# Minibinder variants against a bacterial DUF2188 domain-containing protein

The binder covers a mixed surface on a bacterial DUF2188 domain-containing protein: one face of a helix, parts of nearby strands, and a loop carrying a leucine among charged residues. The binder itself has 72 residues and meets this surface with two helices.

Target sequence: MANDRNVWVVGSKDGWKVKREGASRASSAHRTQAEAWTEARKLAQQSRGEAFLQGLDGRIRERNSFGNDPHSRRG

Starting binder sequence: SLKREIRETKRILKELKIELRDTKAEIKRKSAKGPKGFSKEDRKVYNNVVITLKDLIEEHKEKLAALEKEAQ

Computed backbone of the complex, before any changes:
């Protein structure tokens, strides 16, 4: 299952997109990686999830966690 | 193949250099707008991205050199 508290920065020909994990639509698009990463970190902080910065080669370049994993305590 | 890996590595390297240039230009523009337009926290995030891009550029330069030597 996708964790919608997590936020990803993914590259494209037209710039950098910020999207929640599992979402089909981007939350925002930015010209530079740094601008997108700043936004992704803010969103992940608000949701107490993780932010992932994915490079054009598919590698995770940065990862920041903004909380414990409270959604794993279902039950 | 080696030829495709070289071509792909060159493409990624070019894109990394453009991103570094654009990021530095954005830092300059945001700095000119004063502290309200570019917080201390955001500046740290941008500076870390610059460091990471420089490291990646060096990594891909080394990979390209190794691939070109292999293709000899």
């Amino acid at each position: 299952m996708a964790n919608d508290r997590n936020v990803w920065v993914v590259g494209s020909k037209d710039g950098w997109k910020v999207k929640r994990e599992g979402a089909s639509r981007a939350s925002s698009a930015h010209r530079t990686q740094a601008e997108a990463w700043t936004e992704a970190r803010k969103l992940a902080q608000q949701s107490r999830g993780e932010a992932f910065l994915q490079g054009l080669d598919g590698r995770i370049r940065e990862r920041n966690s903004f909380g414990n994993d409270p959604h794993s305590r279902r039950g | 193949s080696l030829k495709r890996e070289i071509r792909e590595t060159k493409r990624i390297l070019k894109e990394l250099k453009i991103e570094l240039r654009d990021t530095k230009a954005e830092i300059k523009r945001k700095s000119a707008k004063g502290p309200k337009g570019f917080s201390k926290e955001d500046r740290k995030v941008y500076n870390n991205v610059v460091i990471t891009l420089k490291d990646l550029i060096e990594e891909h330069k080394e990979k390209l050199a190794a691939l070109e030597k292999e293709a000899q």

Every structure here, like every gain, loss or neutral effect, is a computational estimate rather than a measurement. Each mutant is made from and compared with the reference, meaning the best design so far, initially the starting binder.

(1) Our model suggests that E26L severely hinders recognition of the target. In the binder's first helix, E26 hydrogen-bonds to and rests against target T32, despite lying near the like charge of target E35. With leucine, no reliable binding arrangement emerges. The polar contact may be worth more than relief from repulsion, and E26 stays.

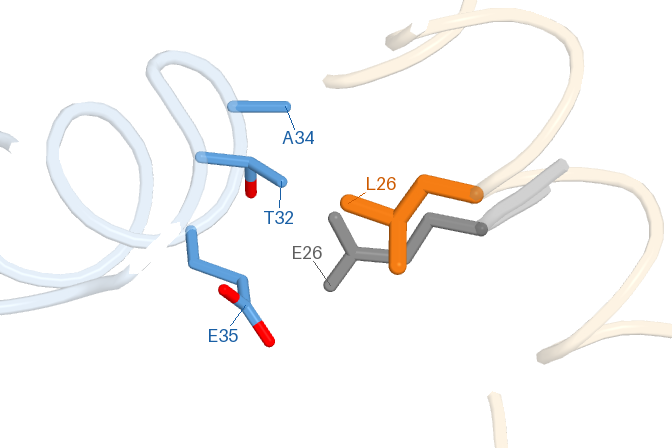
Binder mutation E26L, with the old side chain in gray, the new one in orange, and target T32, A34 and E35 in blue. Here and below, any dashes link polar atoms that lie close in one sampled model; a bond that most other predictions lack is treated as absent in the text.

(2) Basically, T52R pushes predicted binding upward. In the binder's second helix, T52 hydrogen-bonds to target E62. Arginine forms a salt bridge with that glutamate, lies against target R61 and hydrogen-bonds to target Q33, although binder E26 stops resting on target T32. Its reach and positive charge probably account for the gain. This mutant becomes the reference.

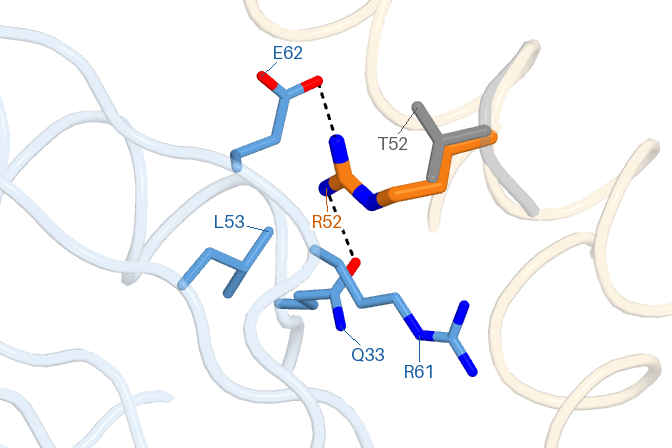
Binder mutation T52R with target Q33, L53, R61 and E62.

(3) In terms of binding the target, L16I is expected to leave the binder on par with the reference. Both side chains only graze target L56 from the first helix, so rearranging the aliphatic branch seems to matter little. A salt bridge appears between binder D22 and target R31 without evident benefit, and the mutation is dropped.

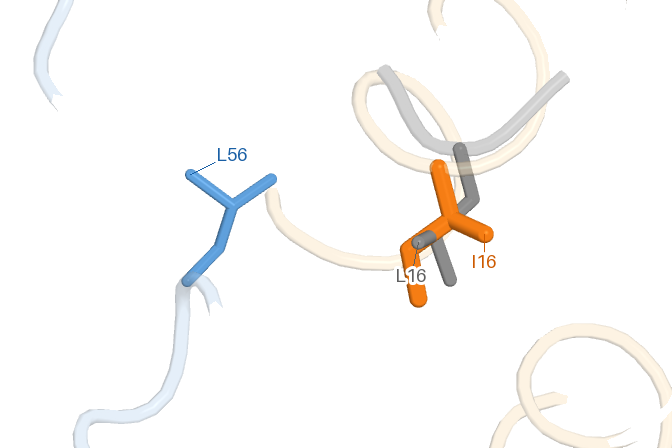
Binder mutation L16I with target L56.

(4) Computationally, the binder carrying L16Y binds far more favorably than the reference. Where leucine hardly reaches target L56, tyrosine lies against it and hydrogen-bonds to its backbone. Binder I12 and E15 also gain contact with that loop, while binder V45 and R52 draw away from target W37 and R61, respectively. A ring tipped with a hydroxyl appears to secure the loop. The reference now carries T52R and L16Y.

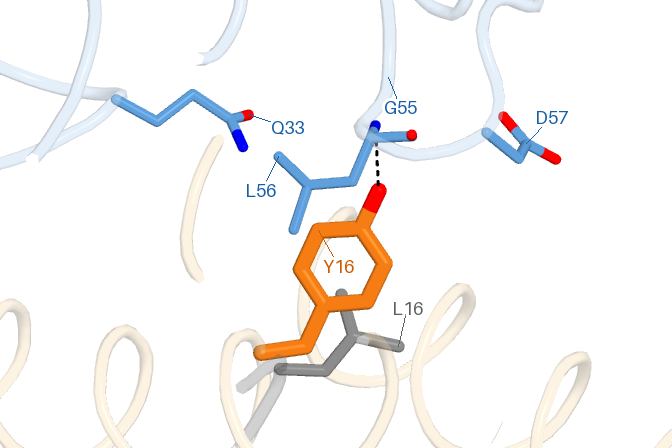
Binder mutation L16Y with target Q33, G55, L56 and D57.

(5) Our model suggests that L56S does not appreciably affect recognition of the target. The binder's own L56, in the second helix, leans on target R61, which serine only brushes. Binder R52 also loses its hydrogen bond to target Q33. Neither contact seems essential here, and the reference is unchanged.

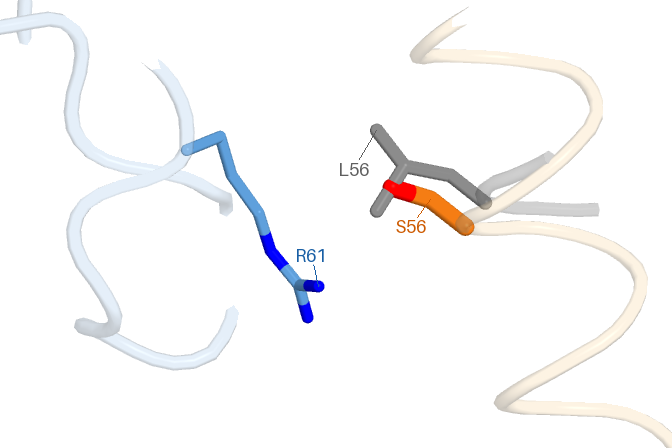
Binder mutation L56S with target R61.

(6) Basically, Y16W pushes modelled binding downward. The tryptophan spreads across target W16, Q33, G55 and L56, but lacks tyrosine's hydrogen bond to the loop backbone. Binder E26 and V49 also lose contact with target E35 and Q33, respectively. Broader packing apparently cannot make up for these losses, so Y16 stays.

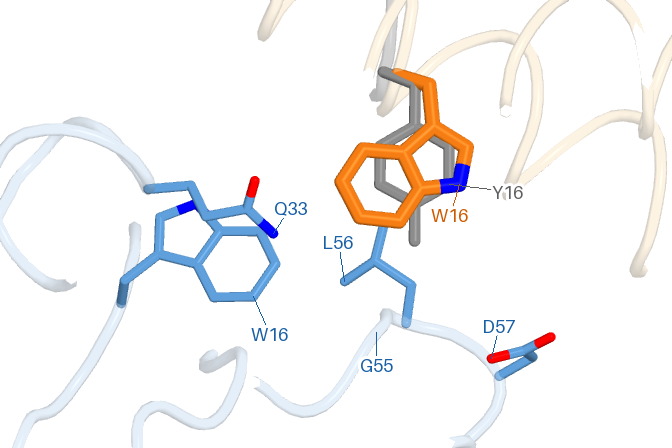
Binder mutation Y16W with target W16, Q33, G55, L56 and D57.

(7) For binding the target, E19Y is predicted to make the binder far inferior to the reference. In the first helix, binder E19 nestles among target W16, T32 and Q33, hydrogen-bonding to W16 and the Q33 backbone. The tyrosine mutant cannot be placed on the target with confidence and is discarded. A bulky ring probably fits poorly where a carboxylate accepts these bonds.

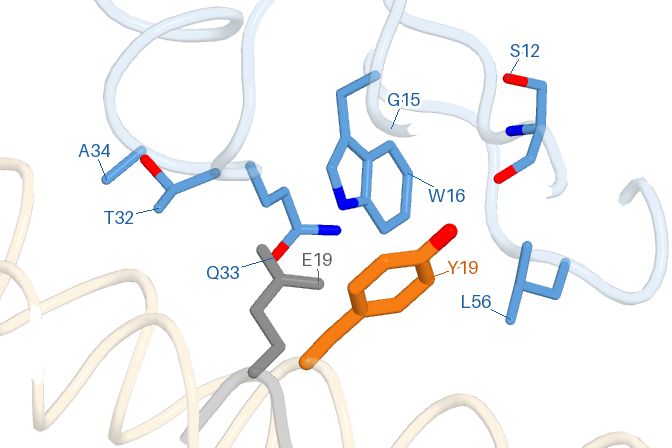
Binder mutation E19Y with target S12, G15, W16, T32, Q33, A34 and L56.

(8) Computationally, the binder carrying E26Y binds much less favorably than the reference. Tyrosine gives up the hydrogen bond to target T32 and finds no lasting partner. Elsewhere, binder Y16 gains contact with target W16, while binder V45 leaves target R41. As with leucine, a less polar side chain seems ill suited to the start of the target helix. E26 is kept.

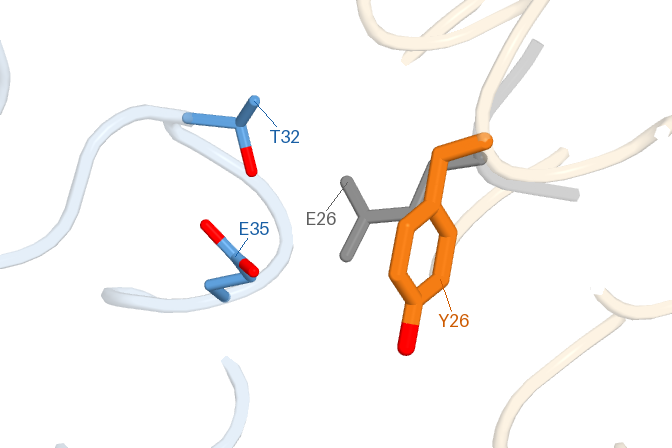
Binder mutation E26Y with target T32 and E35.

(9) Our model suggests that E59V hinders recognition of the target. From the second helix, binder E59 forms salt bridges with target R59 and R61, although the acidic target D57 is close. Valine is short and uncharged and makes no consistent contact. The missing charge pairing likely explains the decline, and the reference stands.

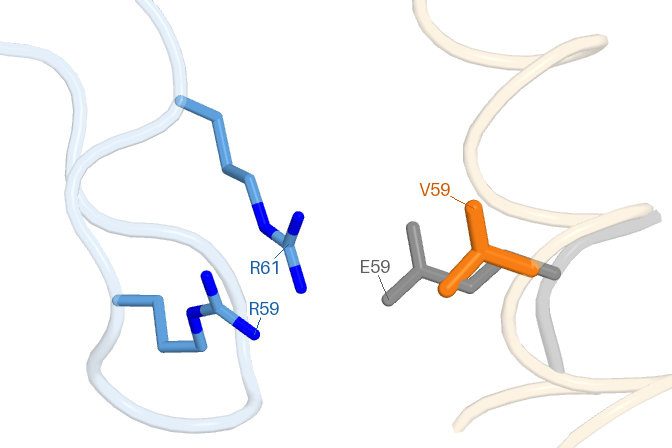
Binder mutation E59V with target R59 and R61.

(10) Basically, E19H pushes predicted binding sharply downward. It removes the carboxylate that bonds to target W16 and the Q33 backbone, and the resulting complex is too uncertain to show what histidine touches. Like tyrosine, this ring is presumably a poor substitute for a compact hydrogen-bond acceptor. The mutation is set aside.

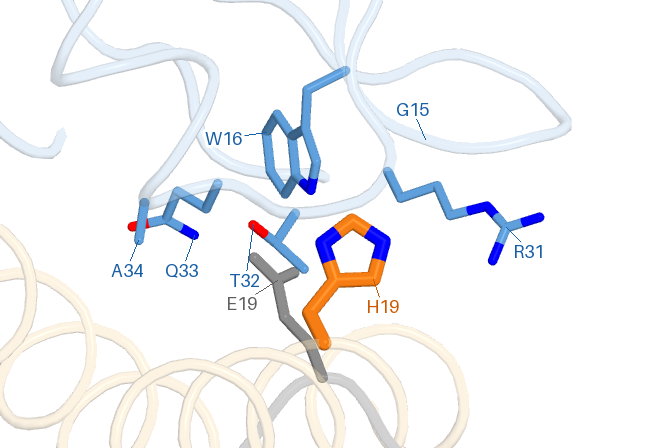
Binder mutation E19H, laid onto the earlier design's pose, with target G15, W16, R31, T32, Q33 and A34.

(11) In terms of binding the target, E59Q is expected to leave the binder far inferior to the reference. Glutamine hydrogen-bonds to target R61 but cannot form glutamate's salt bridges with target R59 and R61. Because the two side chains are similar in size, this points to charge as an important feature. E59 remains.

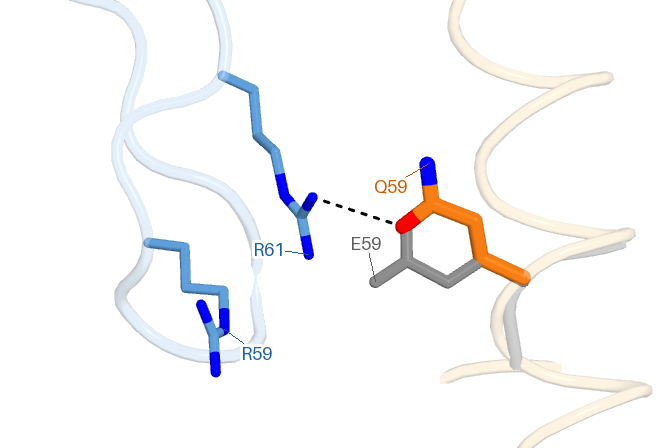
Binder mutation E59Q with target R59 and R61.

(12) Computationally, the binder carrying Y16N binds unfavorably compared with the reference. Asparagine just skims target L56, losing tyrosine's packing and backbone hydrogen bond, and binder E26 no longer rests on target E35. Polarity without reach seems insufficient, so tyrosine is retained.

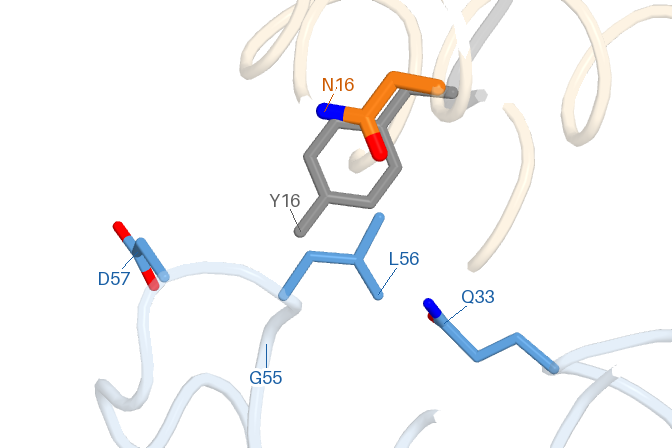
Binder mutation Y16N with target Q33, G55, L56 and D57.

(13) Our model suggests that E59D greatly hinders recognition of the target. Aspartate keeps the charge but makes no steady contact with target R59 or R61, and binder E26 again parts from target E35. Position 59 thus appears to need length as well as charge, and glutamate stays. The contacts do not explain why valine costs less than aspartate or glutamine.

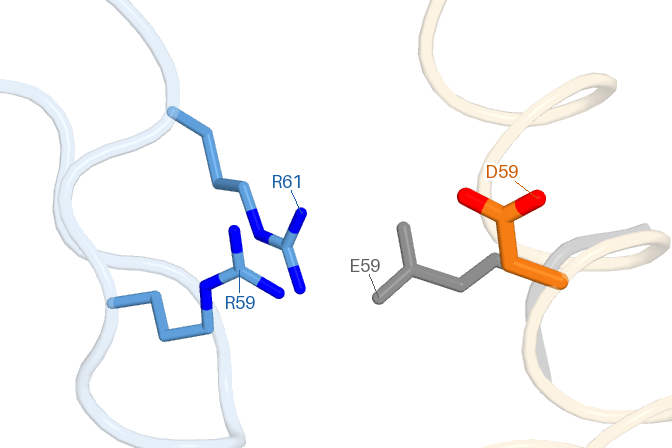
Binder mutation E59D with target R59 and R61.

(14) Basically, E19D pushes computed binding upward. Aspartate preserves the hydrogen bonds to target W16 and the Q33 backbone and still touches target T32, though it no longer packs against W16 or Q33. Binder Y16 now settles against target W16. The shorter acid may hold the same bonds while leaving room for the tyrosine. E19D joins the reference.

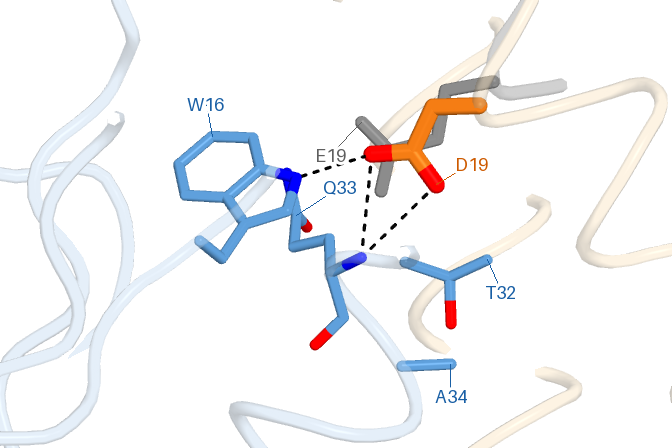
Binder mutation E19D with target W16, T32, Q33 and A34.

(15) As for binding the target, Y16Q is predicted to make the binder inferior to the reference. Tyrosine lies against target W16 and L56 and bonds to the latter's backbone, whereas glutamine holds no stable contact. Binder D19 also loses touch with target T32. A flexible amide apparently cannot stand in for the ring and hydroxyl, and the mutation is dropped.

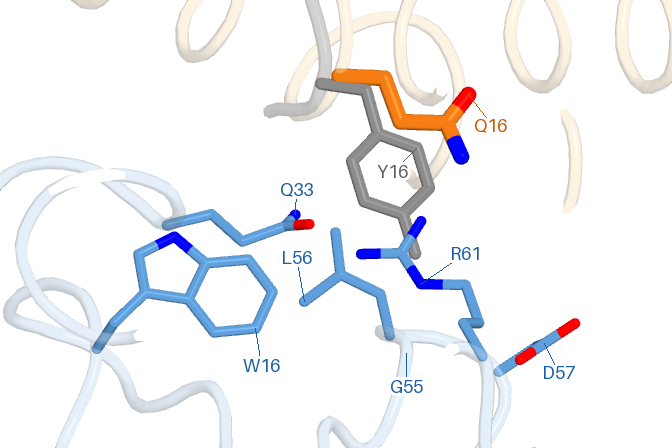
Binder mutation Y16Q with target W16, Q33, G55, L56, D57 and R61.

(16) Computationally, the binder carrying Y46K binds far less favorably than the reference. In the second helix, binder Y46 sits against target A34, and with lysine no dependable complex is found. A charged, flexible chain is plausibly a poor cover for this small nonpolar spot. Y46 is kept.

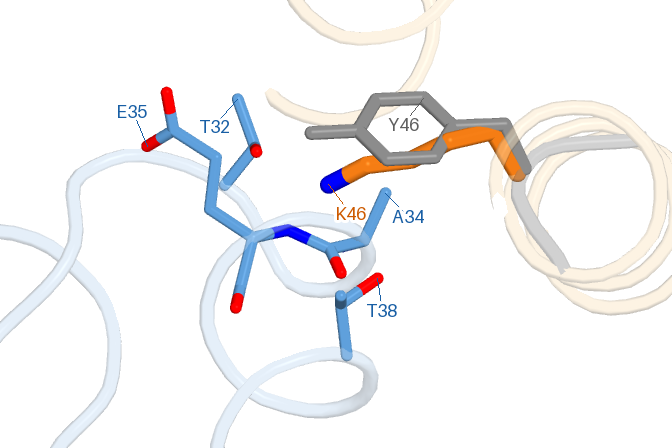
Binder mutation Y46K, laid onto the earlier design's pose, with target T32, A34, E35 and T38.

The best design overall is mutant 14, which combines L16Y, E19D and T52R and is predicted to bind far better than the starting binder.

Final binder sequence: SLKREIRETKRILKEYKIDLRDTKAEIKRKSAKGPKGFSKEDRKVYNNVVIRLKDLIEEHKEKLAALEKEAQ

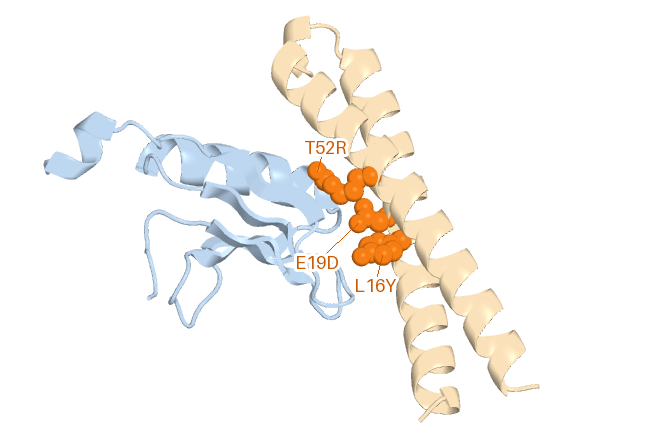
The whole final complex, with the target in pale blue, the binder in pale orange, and the side chains that differ from the start as orange spheres.

On the binder's first helix, the predictions favor tyrosine at 16, which packs against target W16 and L56 and bonds to the loop backbone. Aliphatic residues, amides and tryptophan all fare less well there. At 19 they favor an acid, preferably aspartate, facing target W16 and the Q33 backbone, and they disfavor rings. At 26, glutamate is preferred to leucine or tyrosine, though the reason is uncertain because its hydrogen bond to target T32 is absent from the final model.

On the second helix, the predictions favor tyrosine over lysine at 46 beside target A34, and arginine at 52 to pair with target E62. Binder position 56 tolerates serine. At 59 they favor glutamate to reach target R59 and R61, and argue against shortening that side chain or removing its charge.